# Reshaping a minibinder against an aspartyl protease

The target is an aspartyl protease from Gammaproteobacteria.

Target sequence: MSLSALHYPCLALGLTLVSPSVLAGDFNVTVPMHDKGLATYYVHAQVADLGASEFMVDTGSGYLTINEQTLFALQERKQAQYVKELRAILANGTELIIPVYAINQLRIGNCTIRNVEAAVFPARTRQILGLSALNKAAPFTFSVDPPELVLSNCVQTADAPVAQPVLAEASATEPAVPSTSTGAAPLRP

Starting binder: PRELTEEDRKELMEIIEDFMRQMRMVLMVAAANGGRDLEETIERARPVTENFLRRLRKFLREVQ

The two are predicted to dock like this:
Amino acid sequence: MSLSALHYPCLALGLTLVSPSVLAGDFNVTVPMHDKGLATYYVHAQVADLGASEFMVDTGSGYLTINEQTLFALQERKQAQYVKELRAILANGTELIIPVYAINQLRIGNCTIRNVEAAVFPARTRQILGLSALNKAAPFTFSVDPPELVLSNCVQTADAPVAQPVLAEASATEPAVPSTSTGAAPLRP
Amino acid sequence: PRELTEEDRKELMEIIEDFMRQMRMVLMVAAANGGRDLEETIERARPVTENFLRRLRKFLREVQ
């Protein structure tokens, strides 16, 4: 009989501590990565409400990197705002001025992050999931075995009619849009 | 077409500034190549110009 009175206050405190803050703040999302050899790992991500596409995960890159085609689609939707410019030095020593845009939303698996700074490179440039995105999901884990990316501080989209997993927009993957123009690679200069 | 509001002028300036930034990148790459591949420069400029014109047409429809 003496146990009931003391246990109730402790149970009430425990329940109070658990219900709102713990459930909301501790959500992690595990995203499988596709190993394409040579230590390159890819995930599928959806920029805004565009179709999903493939991004190389690169913790050595300071920025999410998107191509001009992605930027143009975002601008049509008013979902990108210019922020600043970066100076990049190409392999041949040429300086480029690279614009950075804040994009409204990026979804990686079931992880949604907002207001991500993206560096915009010429068309057909590989898109890269860099630190400007990954830091918004920090702490994050890049695991090689198993190959997966674990992300934190996500907003879960339980019932969103999310862009299809990849196949529709990345159907370019199957037909592998040879949008590679001249093959010489856009960064040749 | 009536007078542009302040918000309309801001949107128009954004469209123009975005175009200038994107075209500058095309031209800087062309200059770094010494102009050796003008056809590639045209191919890179085309989508930039088309995006600009599309945004400008949409803007005109919205202010009428």

None of these binders has been made or assayed; all structures and binding effects are predictions.

## D18F and D37Q

Binder Asp18, in helix 1, hydrogen-bonds to target Gln75 and Tyr101, while loop residue Asp37 has no steady partner. What do D18F and D37Q do?

The mutant ranks far worse, with no reliable binding pose. Phenylalanine cannot make those hydrogen bonds, a plausible cause. The starting design remains the incumbent.

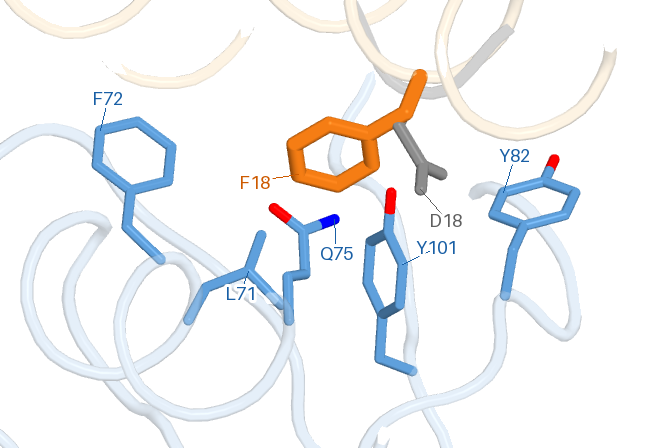
D18F overlaid on the earlier pose near target Gln75 and Tyr101, with the old side chain gray, the new orange and target residues blue. These views use one predicted model apiece and draw its polar contacts as dashes; the text counts only contacts that most of the models share.

## M25F, M28A, R55M and E62K

In binder helix 1, Met25 contacts target Ile98, Pro99 and Pro122, and Met28 contacts Leu96 and Ile97. In helix 2, Arg55 rests against target Gln75, and Glu62 pairs with Lys78. How do these replacements fare?

They are expected to reduce affinity and are dropped. Phe25 reaches target Phe121 and Met55 adds Glu76, but Ala28 only grazes Leu96, and Lys62 faces the like-charged Lys78. Lost packing and repulsion may outweigh the gains.

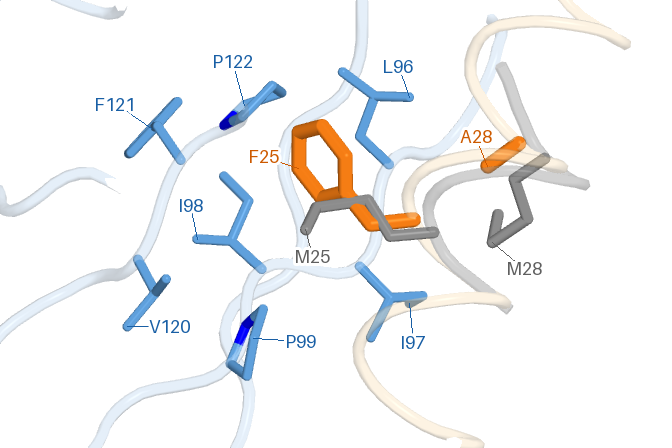
M25F and M28A beside target Leu96, Ile98, Phe121 and Pro122.

## Q22R, A32K, E40V and R54Y

Binder Gln22 lies against target Phe72 and hydrogen-bonds to Gln75. Binder Ala32 contacts target Thr94, Arg54 brushes Glu76, and Glu40 has no lasting contact. What happens when all four change?

The incumbent stays, as the mutant underperforms badly in silico and cannot be placed with confidence. Long, charged side chains may fit poorly at 22 or 32.

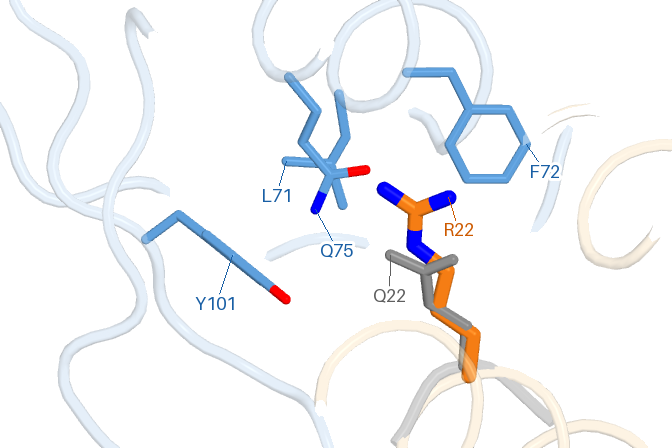
Q22R superimposed on the earlier pose, near target Phe72 and Gln75.

## Q22N and G35Y

Q22N shortens the binder amide that meets target Phe72 and Gln75, and G35Y alters a loop position without steady contacts. How does the pair compare?

It ranks better and becomes the incumbent. Asn22 keeps both interactions, and Tyr35 finds no partner. Binder Val29 now meets target Pro122, Pro47 meets Phe72, and Arg21 hydrogen-bonds to Tyr101, although Asp18 and Asn51 lose their bonds to Gln75. The shorter amide may let the helices settle differently.

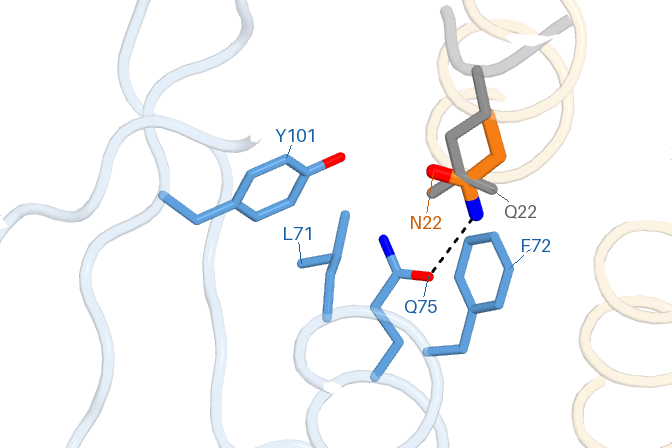
Q22N with target Leu71, Phe72, Gln75 and Tyr101.

## N22F and M28R

Binder Asn22 engages target Phe72 and Gln75, while Met28 lies along the strand bearing Ile97. What follows from phenylalanine and arginine here?

The mutant is a much poorer predicted binder, lacking a dependable pose, and is discarded. Phe22 cannot hydrogen-bond to target Gln75, and Arg28 would bring charge to a nonpolar patch; either could be responsible.

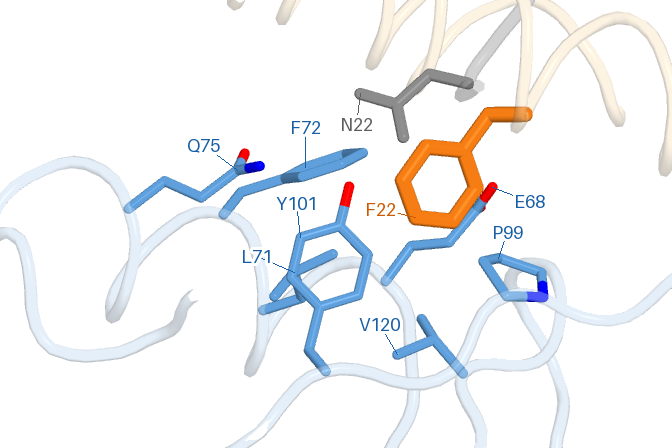
N22F among target Leu71, Phe72, Gln75 and Tyr101.

## N22V, R24N, V29I and P47V

Binder Asn22 bonds to target Gln75, Arg24 forms a salt bridge with Glu85, Val29 touches Pro122, and Pro47 touches Phe72. What is the effect of replacing them together?

The set is predicted to be very harmful, and no convincing complex emerges. Losing both the amide and the salt bridge is a likely reason. The incumbent is unchanged.

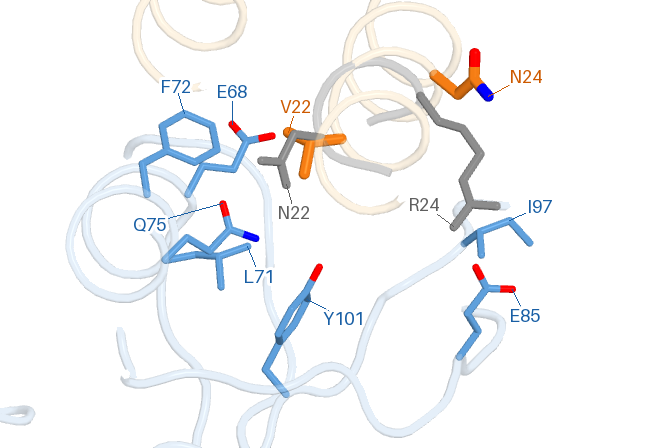
N22V and R24N mapped onto the earlier pose, near target Phe72, Gln75 and Glu85.

## D18N, M25V, R44G and K58M

Binder Asp18 hydrogen-bonds to target Tyr101, Met25 contacts Pro122, Arg44 pairs with Glu68, and Lys58 skims Glu76. Where does this mutant rank?

It ranks far worse, its placement uncertain, and is set aside. Gly44 removes a salt bridge and may loosen helix 2, while valine has less reach than methionine.

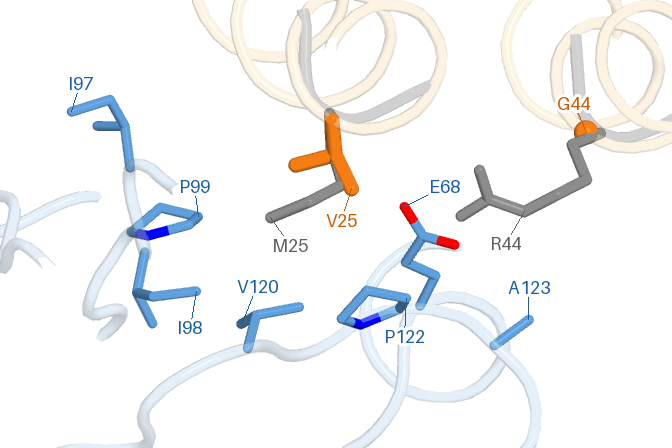
M25V and R44G laid over the earlier pose, near target Glu68 and Pro122.

## R21H and R44Y

Binder Arg21 leans on target Tyr82 and hydrogen-bonds to Tyr101, and Arg44 pairs with Glu68. How do rings compare with these arginines?

They are expected to reduce affinity sharply, leaving no trustworthy pose, so both arginines stay. Histidine may be too short to reach the tyrosines, and Tyr44 cannot form a salt bridge.

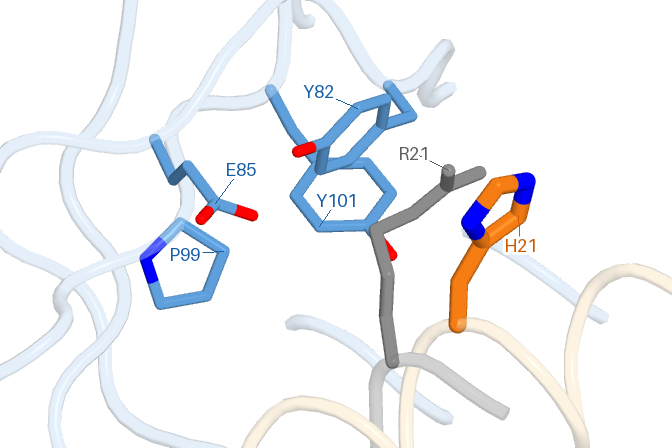
R21H beside target Tyr82 and Tyr101.

## M25F, L27F and N51L

Binder Met25 touches target Pro122, Leu27 has no steady contact, and Asn51 hydrogen-bonds to Glu76 and the backbone of Phe72. What do these nonpolar replacements do?

This mutant outperforms the incumbent in silico and takes its place. Phe25 spreads across target Glu68, Pro99, Phe121 and Pro122, Leu51 lies against Phe72 and Glu76, and Phe27 gains no partner. Broader packing probably helps, which suggests that M25F was held back earlier by its companions or its background.

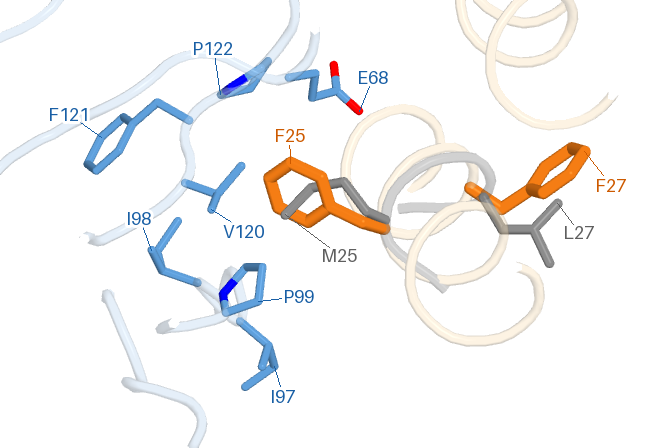
M25F and L27F, with target Glu68, Pro99, Phe121 and Pro122.

## R55K and R61F

Binder Arg55 lies across target Gln75 and Glu76, while Arg61 has no regular partner. How do lysine and phenylalanine perform there?

The pair ranks worse and is not kept. Lys55 still touches target Glu76 and hydrogen-bonds to the Gln75 backbone, and Phe61 makes no steady contact. The contacts do not clearly explain the decline.

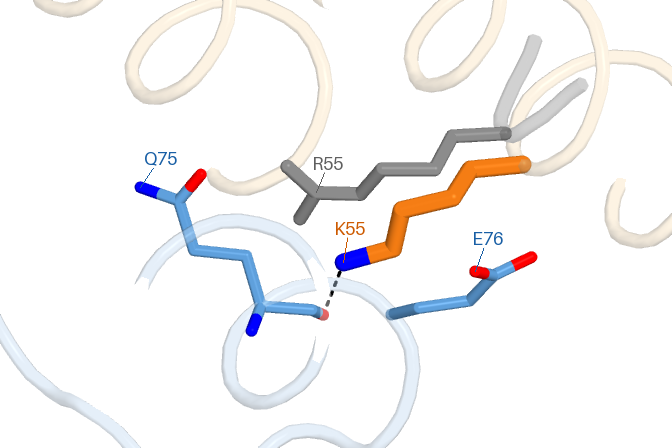
R55K next to target Gln75 and Glu76.

## R21E, M28Q, R44E and R61E

Binder Arg21 contacts target Tyr82, Met28 contacts Ile97, Arg44 pairs with Glu68, and Arg61 has no steady partner. What comes of three glutamates and a glutamine?

The combination is predicted to be severely harmful and yields no credible pose. Glu44 would face target Glu68, probably turning attraction into repulsion. The incumbent holds.

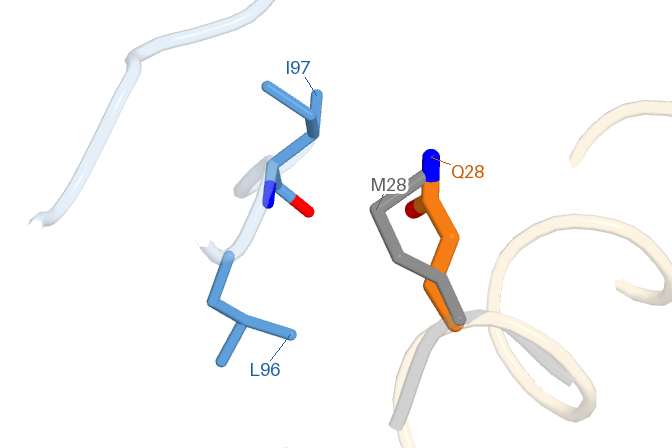
M28Q overlaid on the earlier pose, beside target Leu96 and Ile97.

## R24K and L51N

Binder Arg24 forms a salt bridge with target Glu85, and Leu51 rests on Phe72 and Glu76. What if they become lysine and the original asparagine?

The result is a poorer predicted binder and is rejected. Lys24 preserves the salt bridge, but Asn51 only brushes target Phe72, Gln75 and Glu76. Lost leucine packing is the likelier cause, though neither replacement is tested alone.

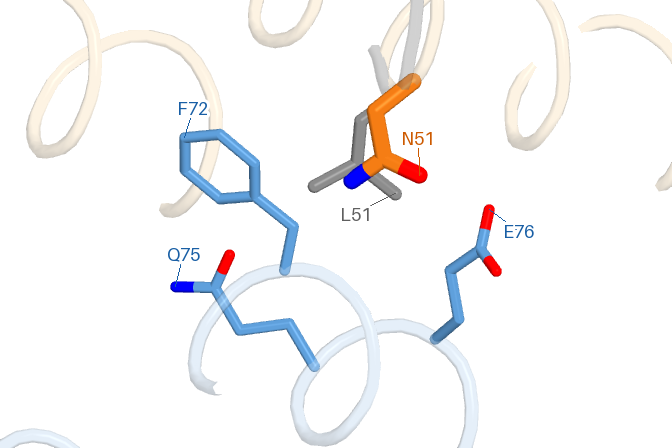
L51N near target Phe72, Gln75 and Glu76.

## D18S, R21L, F25K and R54K

Binder Asp18 touches target Gln75, Arg21 touches Tyr82, Phe25 covers the patch around Phe121, and Arg54 pairs with Glu76. How does changing all four turn out?

The mutant underperforms heavily in silico, with no well-defined pose, and the incumbent stands. Putting a charged lysine on the largely nonpolar patch is a likely contributor.

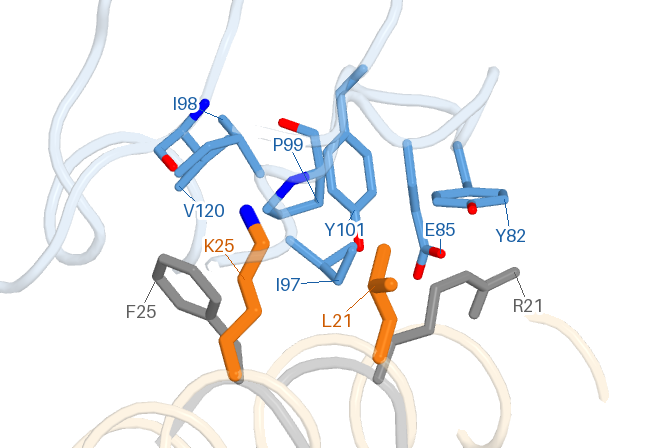
F25K and R21L superimposed on the earlier pose, near target Tyr82, Pro99 and Val120.

## L51D and R54K

Binder Leu51 contacts target Phe72 and Glu76, and Arg54 forms a salt bridge with that same glutamate. What is expected of aspartate and lysine here?

A large loss of affinity is predicted, with no reliable pose, so neither is adopted. Lys54 retains its charge, which points suspicion at Asp51: it gives up nonpolar surface and puts negative charge beside target Glu76.

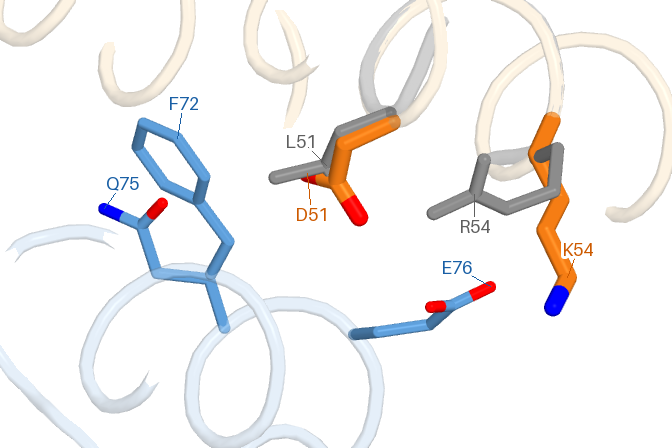
L51D and R54K mapped onto the earlier pose, near target Phe72 and Glu76.

## E14A, V29A and P47K

Binder Glu14 grazes target Ala80, Val29 contacts Pro122, and Pro47 contacts Phe72. How do two alanines and a lysine compare?

They rank worse, leaving the incumbent in place. Ala29 still reaches target Pro122, but Ala14 and Lys47 hold no steady contacts. Thinner packing against target Pro122 and Phe72 may be the cost.

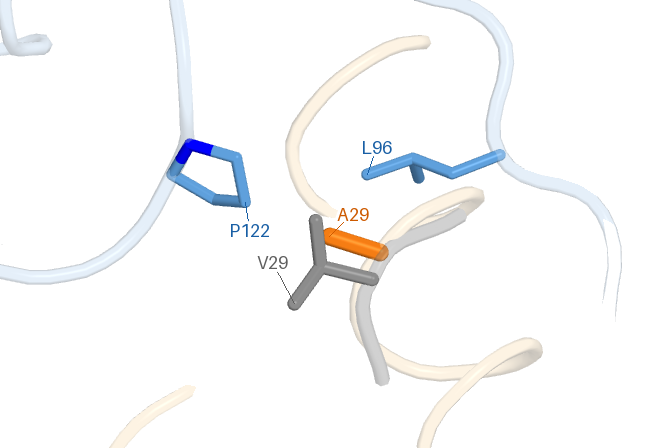
V29A beside target Leu96 and Pro122.

## E14Q, M28S, L38E and P47E

Binder Glu14 skims target Ala80, Met28 lies against Ile97, Pro47 touches Phe72, and Leu38 has no steady partner. What do these polar replacements bring?

They are expected to enhance affinity, and the mutant becomes the incumbent. Ser28 stays against target Ile97 and hydrogen-bonds to its backbone, while Phe25 adds Ile97 and Val120. Gln14 and Glu38 lack steady contacts, and Glu47 only grazes target Phe72. A small hydroxyl may suit this strand in a way that alanine, arginine and glutamine do not, but the credit belongs to the set.

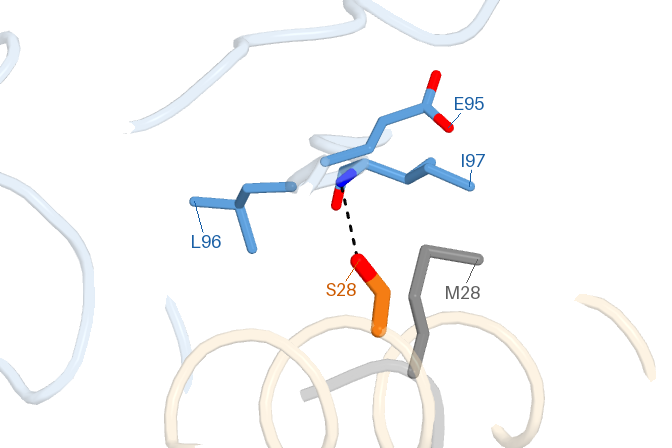
M28S alongside target Glu95, Leu96 and Ile97.

## The resulting design

The best design carries E14Q, Q22N, M25F, L27F, M28S, G35Y, L38E, P47E and N51L. It ranks far better than the start, and its interface is predicted with confidence.

Its sequence: PRELTEEDRKELMQIIEDFMRNMRFVFSVAAANGYRDEEETIERAREVTELFLRRLRKFLREVQ

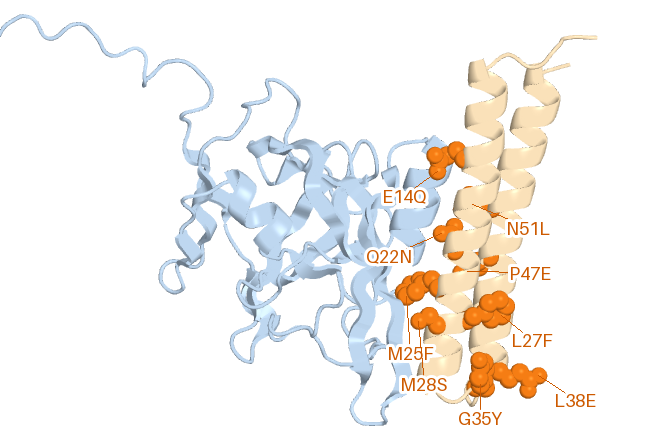
The whole complex, with the target pale blue, the binder pale orange and side chains that differ from the start as orange spheres.

## What this target wants

The predictions favor two nonpolar contact areas. Binder Phe25 covers target Ile97, Pro99 and Val120 through Pro122, with Val29 alongside, while binder Val48 and Leu51 rest on target Phe72. Short polar side chains complement them: binder Asn22 bonds to target Gln75, and Ser28 to the Ile97 backbone.

Around these, the models favor matched charges: binder Arg24, Arg44 and Arg54 opposite target Glu85, Glu68 and Glu76, and binder Glu11 opposite target Lys78. Binder Asp18 and Arg55 against target Gln75, and Arg21 against Tyr82, are also worth keeping.

The predictions disfavor bulky or nonpolar residues at binder position 22, charge at 25, long polar side chains at 28, acids at 44 or 51, and lysine at 62. Because every mutant combines replacements, each of these preferences is an inference.